Biochemist: This site on a methyltransferase-like protein from Pseudomonadota mixes charged side chains with aromatic rings. How does a small helical binder cover such a surface and make up for the water it displaces?

The target is: MTCPVCESGELQSFQRVKDTVYSRCPVCEATVMDPAHWLTPEQEREIYDLHDNHPDDPGYRRFLSKLTVPLLERLPEGAHGLDFGCGPGPALARMMEAAGMSVSLYDPFFHPEPTALDQCYDFVTCTEVVEHLHRPHEVFLELNRLLKPGGLLGVMTCFQNDDSKFANWHYRRDPTHVVFYREATMAWLADSLEWTMEVPVKDVVLFRKP

The starting 70-residue minibinder is: PEGMNPQEQLPYYRKNWLKLMGMVRIMGDPEIEDVMDEISLAIEEDDADRLAKLMERLNRLVAEHRRRHQ

Predicted complex (target, then binder):
Amino acid sequence: MTCPVCESGELQSFQRVKDTVYSRCPVCEATVMDPAHWLTPEQEREIYDLHDNHPDDPGYRRFLSKLTVPLLERLPEGAHGLDFGCGPGPALARMMEAAGMSVSLYDPFFHPEPTALDQCYDFVTCTEVVEHLHRPHEVFLELNRLLKPGGLLGVMTCFQNDDSKFANWHYRRDPTHVVFYREATMAWLADSLEWTMEVPVKDVVLFRKP
Amino acid sequence: PEGMNPQEQLPYYRKNWLKLMGMVRIMGDPEIEDVMDEISLAIEEDDADRLAKLMERLNRLVAEHRRRHQ
């Protein structure tokens, strides 16, 4: 099976955890749950409803600030962005708007209007999304198209960094988490799209389109 | 919640495990995340006594985290 992240490597056997099969790409180092285990959109939506955080919760806002703080430090005043995969509660968008930005919303389940995808943005945020993507290569190409030249993409996901702990890792156990990313995976994506990249804090990547 | 013995805690946290994982993710504390890995394993192994001890440890760590971050 070709790696869904890079579309350049052939997935190799990595681990079987109980009945769930995981593969590793030798090119971009992504870890991929075998598609036979992937949930339907309806099953995923039911689980996403269980994960919802209140947009006003101070802990959740502090979590999102790991992305919004370094992103805001790099944006001009009044920048216009897209929160891609925003979920049902627009906490990130509200935080960015309070800082003087404007934010469009897109989520295939909760804000599905395609007109948000018909324009280009100064920045795009993608928090707790990429691990759910069935076609991450195509989505990263779309994120590139959505960025203006000089635009910033902020991605937040829990990096997979210790193979010896993978089987017992709680993050792996979520049935909607189908792809796991290493910093090397993000570096591969940046190189392939000619983006520059930095990791300002754990689990946050900022990409810049030149 | 309060008052549950270990045999009552196991089915409760098995049902509510994803909500617990979401809370742990938001806190972003490495020690809390490590305990969550142990909790996930105790649930998978049906080890109610170990789960009860791990939940006591988790609750202490969460309380400490909240004091630091108010």
């Amino acid at each position: 099976m070709t790696c869904p992240v890079c579309e350049s490597g052939e997935l190799q056997s990595f681990q079987r955890v109980k009945d769930t099969v995981y593969s590793r790409c030798p090119v971009c180092e992504a870890t991929v749950m075998d598609p036979a285990h992937w949930l339907t959109p309806e099953q995923e939506r039911e689980i996403y409803d269980l994960h919802d955080n209140h947009p006003d919760d101070p802990g959740y806002r502090r979590f999102l600030s790991k992305l919004t703080v370094p992103l805001l430090e790099r944006l001009p005043e009044g920048a216009h962005g897209l929160d891609f995969g925003c979920g049902p509660g627009p906490a990130l968008a509200r935080m960015m708007e309070a800082a003087g930005m404007s934010v469009s919303l897109y989520d295939p389940f909760f804000h599905p209007e395609p007109t948000a995808l018909d324009q280009c943005y100064d920045f795009v945020t993608c928090t707790e999304v990429v691990e759910h993507l069935h076609r991450p290569h195509e989505v990263f190409l779309e994120l590139n198209r959505l960025l203006k030249p000089g635009g910033l993409l902020g991605v937040m996901t829990c990096f997979q960094n210790d193979d010896s702990k993978f089987a017992n890792w709680h993050y792996r156990r979520d049935p909607t988490h189908v792809v796991f990313y290493r910093e090397a995976t993000m570096a591969w994506l940046a190189d392939s799209l000619e983006w520059t990249m930095e990791v300002p804090v754990k689990d946050v990547v900022l990409f810049r389109k030149p | 919640p309060e008052g549950m013995n270990p045999q009552e805690q196991l089915p409760y946290y098995r049902k509510n495990w994803l909500k617990l994982m979401g809370m742990v993710r938001i806190m972003g504390d490495p020690e809390i995340e490590d305990v969550m890995d142990e909790i996930s394993l105790a649930i998978e192994e049906d080890d109610a006594d170990r789960l009860a001890k791990l939940m006591e440890r988790l609750n202490r760590l969460v309380a400490e985290h909240r004091r630091r971050h108010q």

Structural biologist: We can compare each design with the incumbent, the best so far. Every verdict on binding is a prediction from a modeled interface, so structures and outcomes alike are computed, not measured.

Biochemist: What does Met21→Trp do in the binder's first helix?

Structural biologist: Predicted affinity falls. Methionine lies against the target's His170 and Asp174, whereas the tryptophan design cannot be placed reliably. A rigid double ring may fit less easily than a flexible chain.

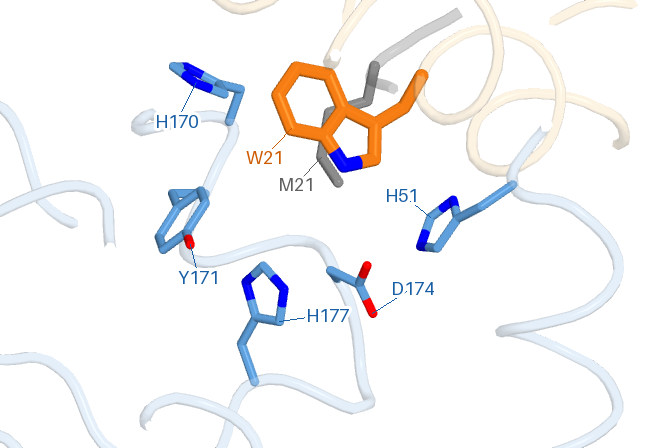
Met21→Trp, with the old side chain gray, the new one orange, and target residues including His170, Tyr171 and Asp174 blue. Only one of the repeated predictions is pictured each time, with dashes for its possible hydrogen bonds; the text follows the consensus of the predictions, so the two can differ.

Biochemist: And Arg25→Tyr, a turn along?

Structural biologist: Computed binding goes down sharply. Arginine rests on the target's Phe63 and Cys158 and forms salt bridges with Glu128 and Asp203. Tyrosine lacks that positive charge, a likely cause, although its pose is uncertain.

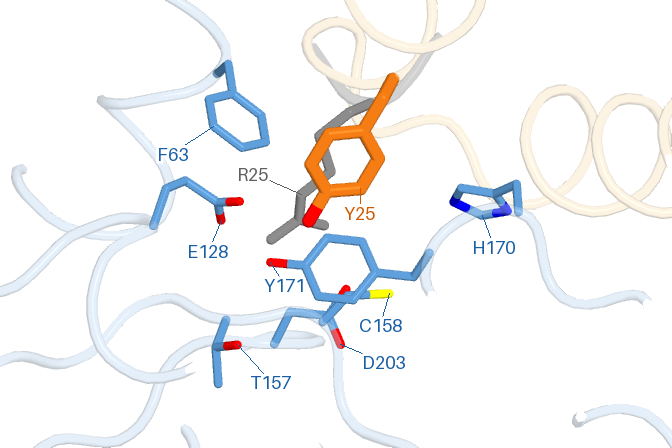
Arg25→Tyr with target Phe63, Glu128, Cys158 and Asp203.

Biochemist: What about Lys19→Met in the first helix, with Leu41→Glu and Glu44→Leu in the second?

Structural biologist: Together they lower predicted affinity. Originally, Lys19 contacts target Leu50, Leu41 grazes target Asn168 and Arg173, and Glu44 meets target Lys18 while pairing with Arg173. Leucine cannot keep that salt bridge, but the new arrangement is unclear and no single change can be blamed.

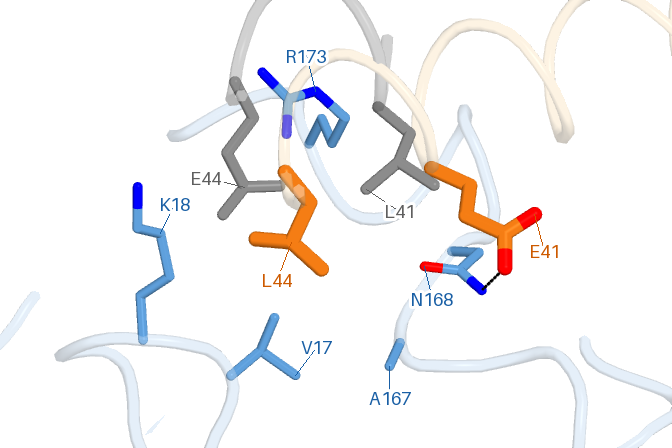
Glu44→Leu and Leu41→Glu with target Lys18, Asn168 and Arg173.

Biochemist: How does Ser40→Gly fare in the second helix?

Structural biologist: Predicted affinity rises greatly, and this becomes the incumbent. Serine sits against target Arg173; glycine hardly reaches it, while binder Trp17 gains contact with target His170. Glycine usually costs helix stability, so I infer that removing the side chain lets the surfaces settle together better.

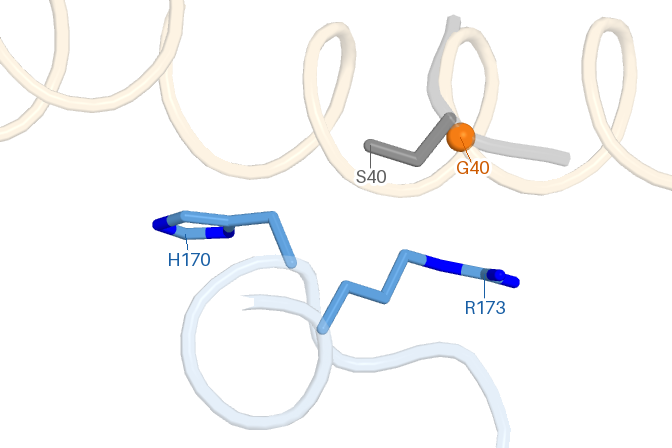
Ser40→Gly with target His170 and Arg173.

Biochemist: Keeping Gly40, what happens with Asp37→Gly in the same helix?

Structural biologist: There is a large fall in computed binding. Aspartate nestles against the target's Asn168 and Trp169 and hydrogen-bonds to the backbone and side chain of His170. Glycine only brushes Asn168 and Arg173. Binder Glu33 also loses its salt bridge to target Lys202, and a new contact between binder Arg25 and target Tyr171 apparently cannot compensate.

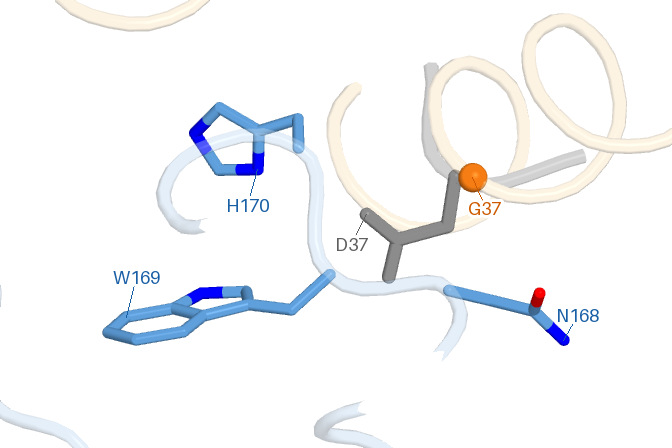
Asp37→Gly with target Asn168, Trp169 and His170.

Biochemist: And Asp37→Asn?

Structural biologist: Predicted affinity again falls steeply. Asparagine keeps the packing and the bond to target His170's backbone, but loses the bond to its ring, and binder Glu33 loses contact with that histidine. The size is similar, so the carboxylate itself seems to matter.

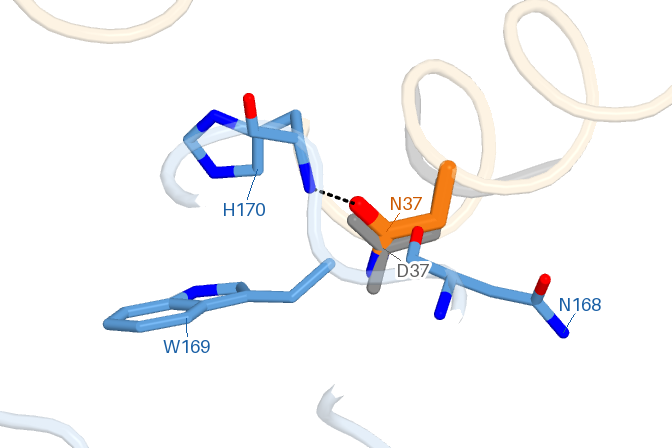
Asp37→Asn with target Asn168, Trp169 and His170.

Biochemist: What about Asp37→Ser?

Structural biologist: Computed binding goes far down. Serine hydrogen-bonds to the target backbone at Asn168 and His170, and binder Arg25 gains contact with target Tyr171. Yet serine misses the His170 ring, as glycine and asparagine do, which suggests that backbone bonds alone are insufficient. Asp37 stays.

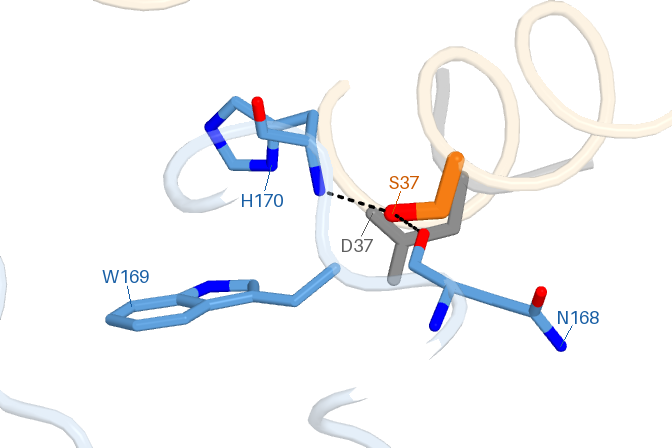
Asp37→Ser with target Asn168, Trp169 and His170.

Biochemist: Back in the first helix, what does Arg25→Phe do?

Structural biologist: It lowers predicted affinity substantially. The ring contacts the target's Phe63, Glu128, Cys158 and Tyr171, but the salt bridges vanish. Binder Trp17 also loses target His170, and binder Met21 loses target Asp174. Taken with tyrosine, this suggests that an aromatic ring cannot replace a positive charge beside these acids.

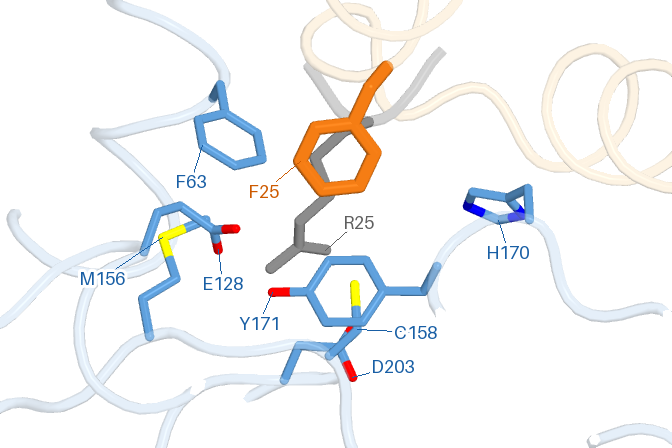
Arg25→Phe with target Phe63, Glu128, Tyr171 and Asp203.

Biochemist: And Glu44→Lys in the second helix?

Structural biologist: Computed binding goes down heavily. Glutamate pairs with target Arg173, while lysine would bring a positive charge toward both Arg173 and Lys18. Repulsion is plausible, though there is no dependable pose to show it.

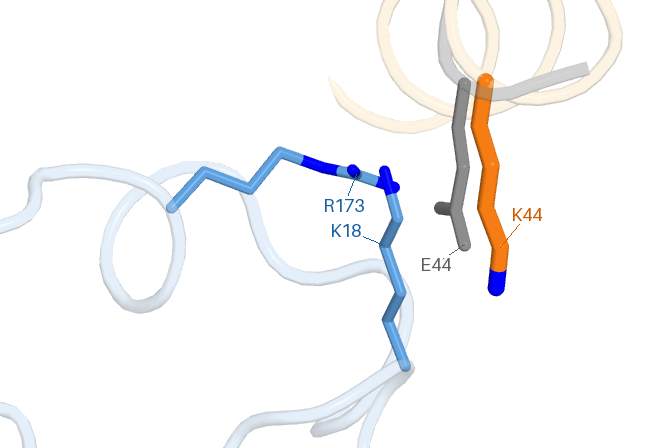
Glu44→Lys with target Lys18 and Arg173.

Biochemist: How about Glu44→Asp?

Structural biologist: Predicted affinity holds about steady. The shorter acid still forms the salt bridge with target Arg173, so charge appears to matter more than reach. The incumbent keeps Glu44.

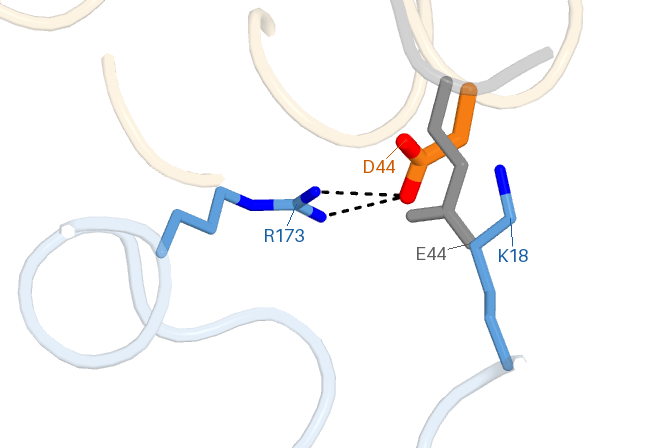
Glu44→Asp with target Lys18 and Arg173.

Biochemist: What comes of Gly22→Arg in the first helix?

Structural biologist: Computed binding is essentially unchanged. Glycine scarcely meets target His51, and arginine lies against it, but the added contact brings no evident benefit. The incumbent stands.

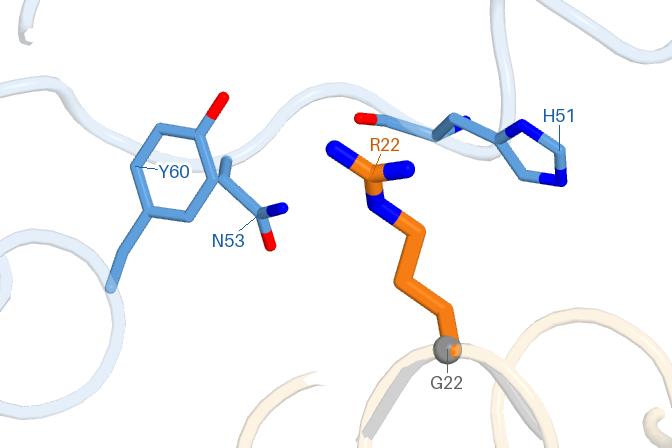
Gly22→Arg with target His51, Asn53 and Tyr60.

Biochemist: Suppose Trp17→Phe and Gly22→Arg in the first helix come with Glu33→Gly in the second?

Structural biologist: Predicted affinity rises, and all three enter the incumbent. Phe17 keeps tryptophan's contact with target Arg173 but not with His170, and Arg22 meets target His51. Position 33 trades its packing against target His170 and its salt bridge to Lys202 for a hydrogen bond from its own backbone to His170. Binder Met21 also gains target Tyr171.

The fit around His170 may be better, but no single change earns the credit. Gly22→Arg makes little difference alone, and the other two are not separated.

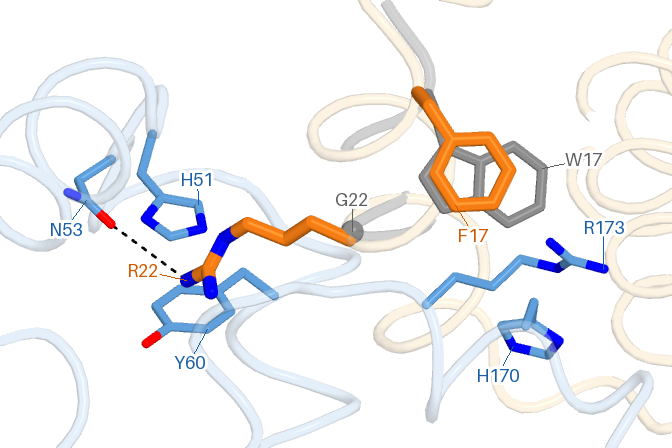
Trp17→Phe and Gly22→Arg with target His51, His170 and Arg173.

Biochemist: On that background, what does Gly40→Ser do?

Structural biologist: Computed binding goes down. Where glycine only skims target Arg173, serine contacts both His170 and Arg173 and hydrogen-bonds to the arginine. However, binder Gly33 loses its backbone bond to His170. Even a small side chain may hold the helix away, costing more than its own contacts repay.

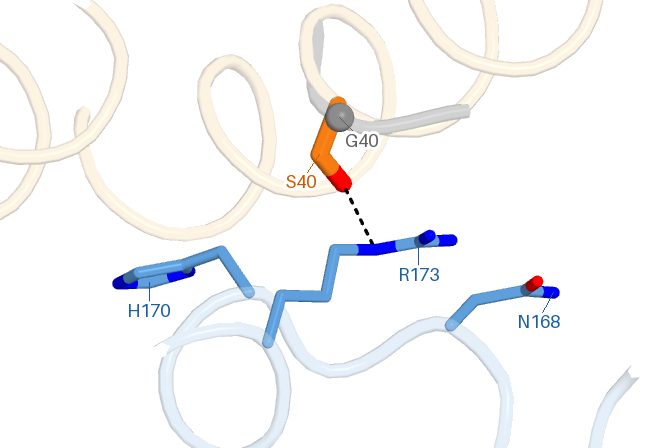
Gly40→Ser with target Asn168, His170 and Arg173.

Biochemist: And Arg22→Lys in the first helix?

Structural biologist: Predicted affinity stays about level. Either long, positive side chain leans on target His51, so they seem interchangeable here. Arg22 remains.

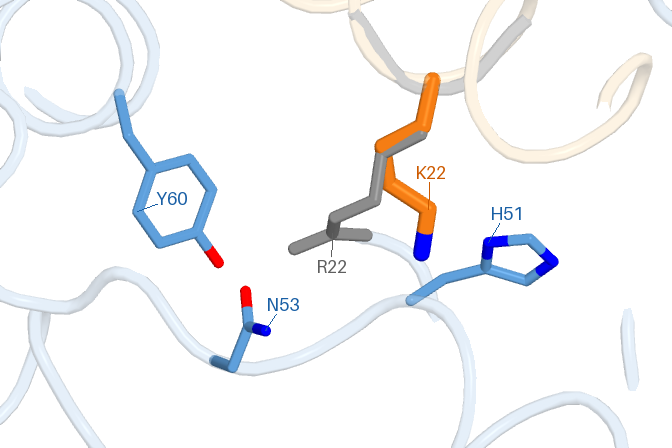
Arg22→Lys with target His51, Asn53 and Tyr60.

Biochemist: What about Gly40→Ala and Glu44→Asp, together with His65→Phe in the third helix?

Structural biologist: For this design, predicted affinity falls. Ala40 presses on target Arg173, while Asp44 keeps the salt bridge to it but loses glutamate's contact with target Lys18. Phe65 just reaches target Arg62, where histidine has no consistent contact. Binder Gly33 again loses its bond to target His170. That echoes serine at position 40 and makes alanine a suspect, but this combination cannot establish it.

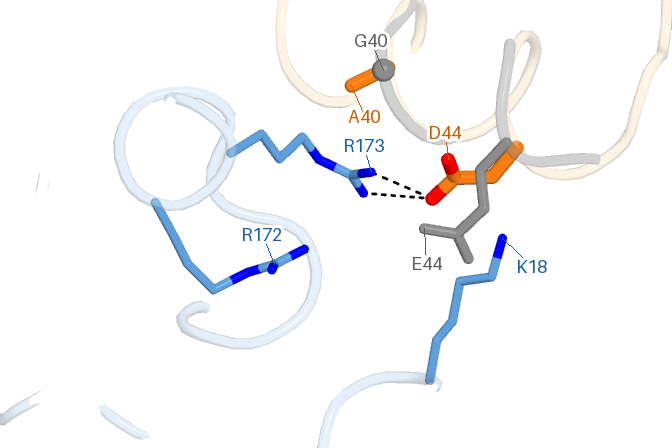
Glu44→Asp and Gly40→Ala with target Lys18, Arg172 and Arg173.

Biochemist: How does His69→Phe fare, near the end of the third helix?

Structural biologist: Computed binding hardly moves. Both rings rest against target Arg62, suggesting that this contact does not need histidine's polar atoms. His69 is kept.

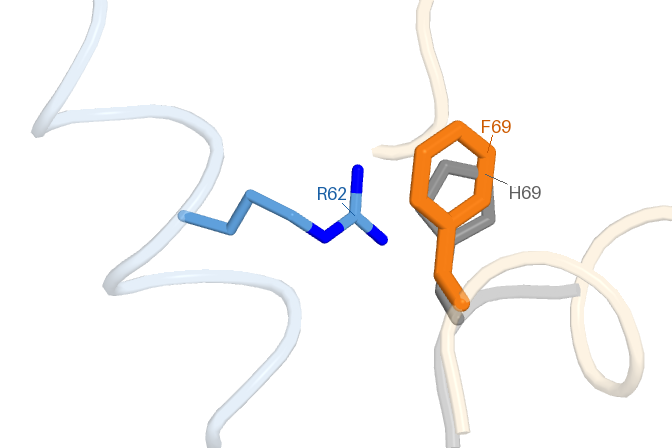
His69→Phe with target Arg62.

Biochemist: And Ile26→Leu in the first helix?

Structural biologist: Predicted affinity is much the same. Both isomers lie against the target's Tyr60 and Phe63, an aromatic patch that seems to accept either branching pattern. Ile26 stays.

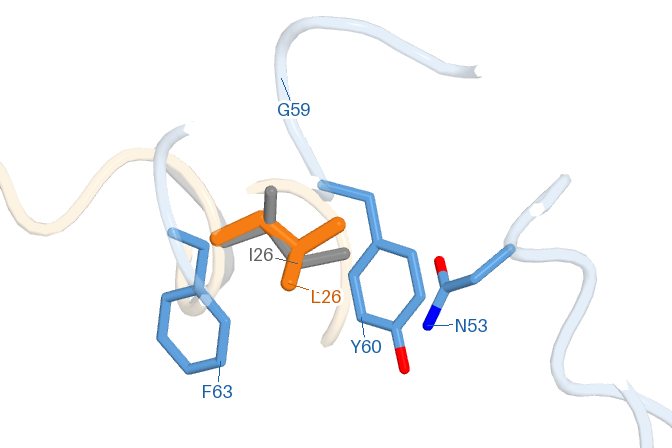
Ile26→Leu with target Gly59, Tyr60 and Phe63.

Biochemist: Which design comes out best overall?

Structural biologist: The one carrying Trp17→Phe, Gly22→Arg, Glu33→Gly and Ser40→Gly. Its predicted affinity is far above that of the start, and its interface is modeled with confidence.

Its sequence is: PEGMNPQEQLPYYRKNFLKLMRMVRIMGDPEIGDVMDEIGLAIEEDDADRLAKLMERLNRLVAEHRRRHQ

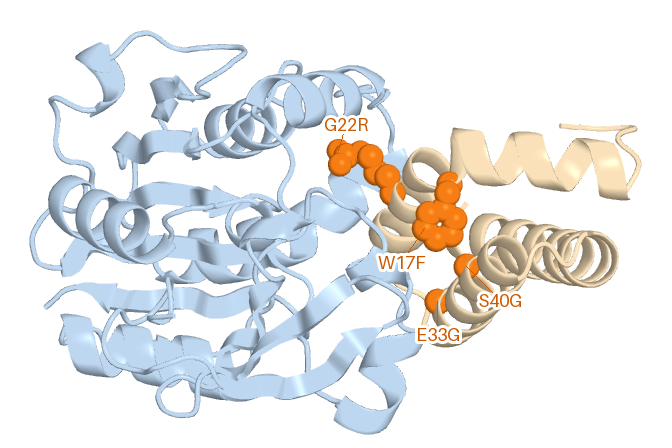
The final complex, with the target pale blue, the binder pale orange, and side chains that differ from the start as orange spheres.

Biochemist: So what does this target want from a binder?

Structural biologist: The predictions favor well-placed charges: binder Arg25 for target Glu128 and Asp203, binder Asp37 for the backbone and ring of target His170, and either acid at binder position 44 for target Arg173.

They also favor leaving room along the second helix, with glycine at position 40. Gly33 offers its backbone to target His170, though its benefit is seen only alongside Phe17 and Arg22. On the first helix, flexible Met21 suits target His170, Tyr171 and Asp174, and isoleucine or leucine at position 26 covers the aromatic patch. Binder positions 22 and 69 tolerate the alternatives tried. Binder Leu18 and Met36 add nonpolar contact, but their importance is untested.

In the binder, the predictions argue against aromatic rings at 25, neutral replacements at 37, a positive charge at 44, tryptophan at 21 and added bulk at 40, even when the new side chain makes contacts of its own.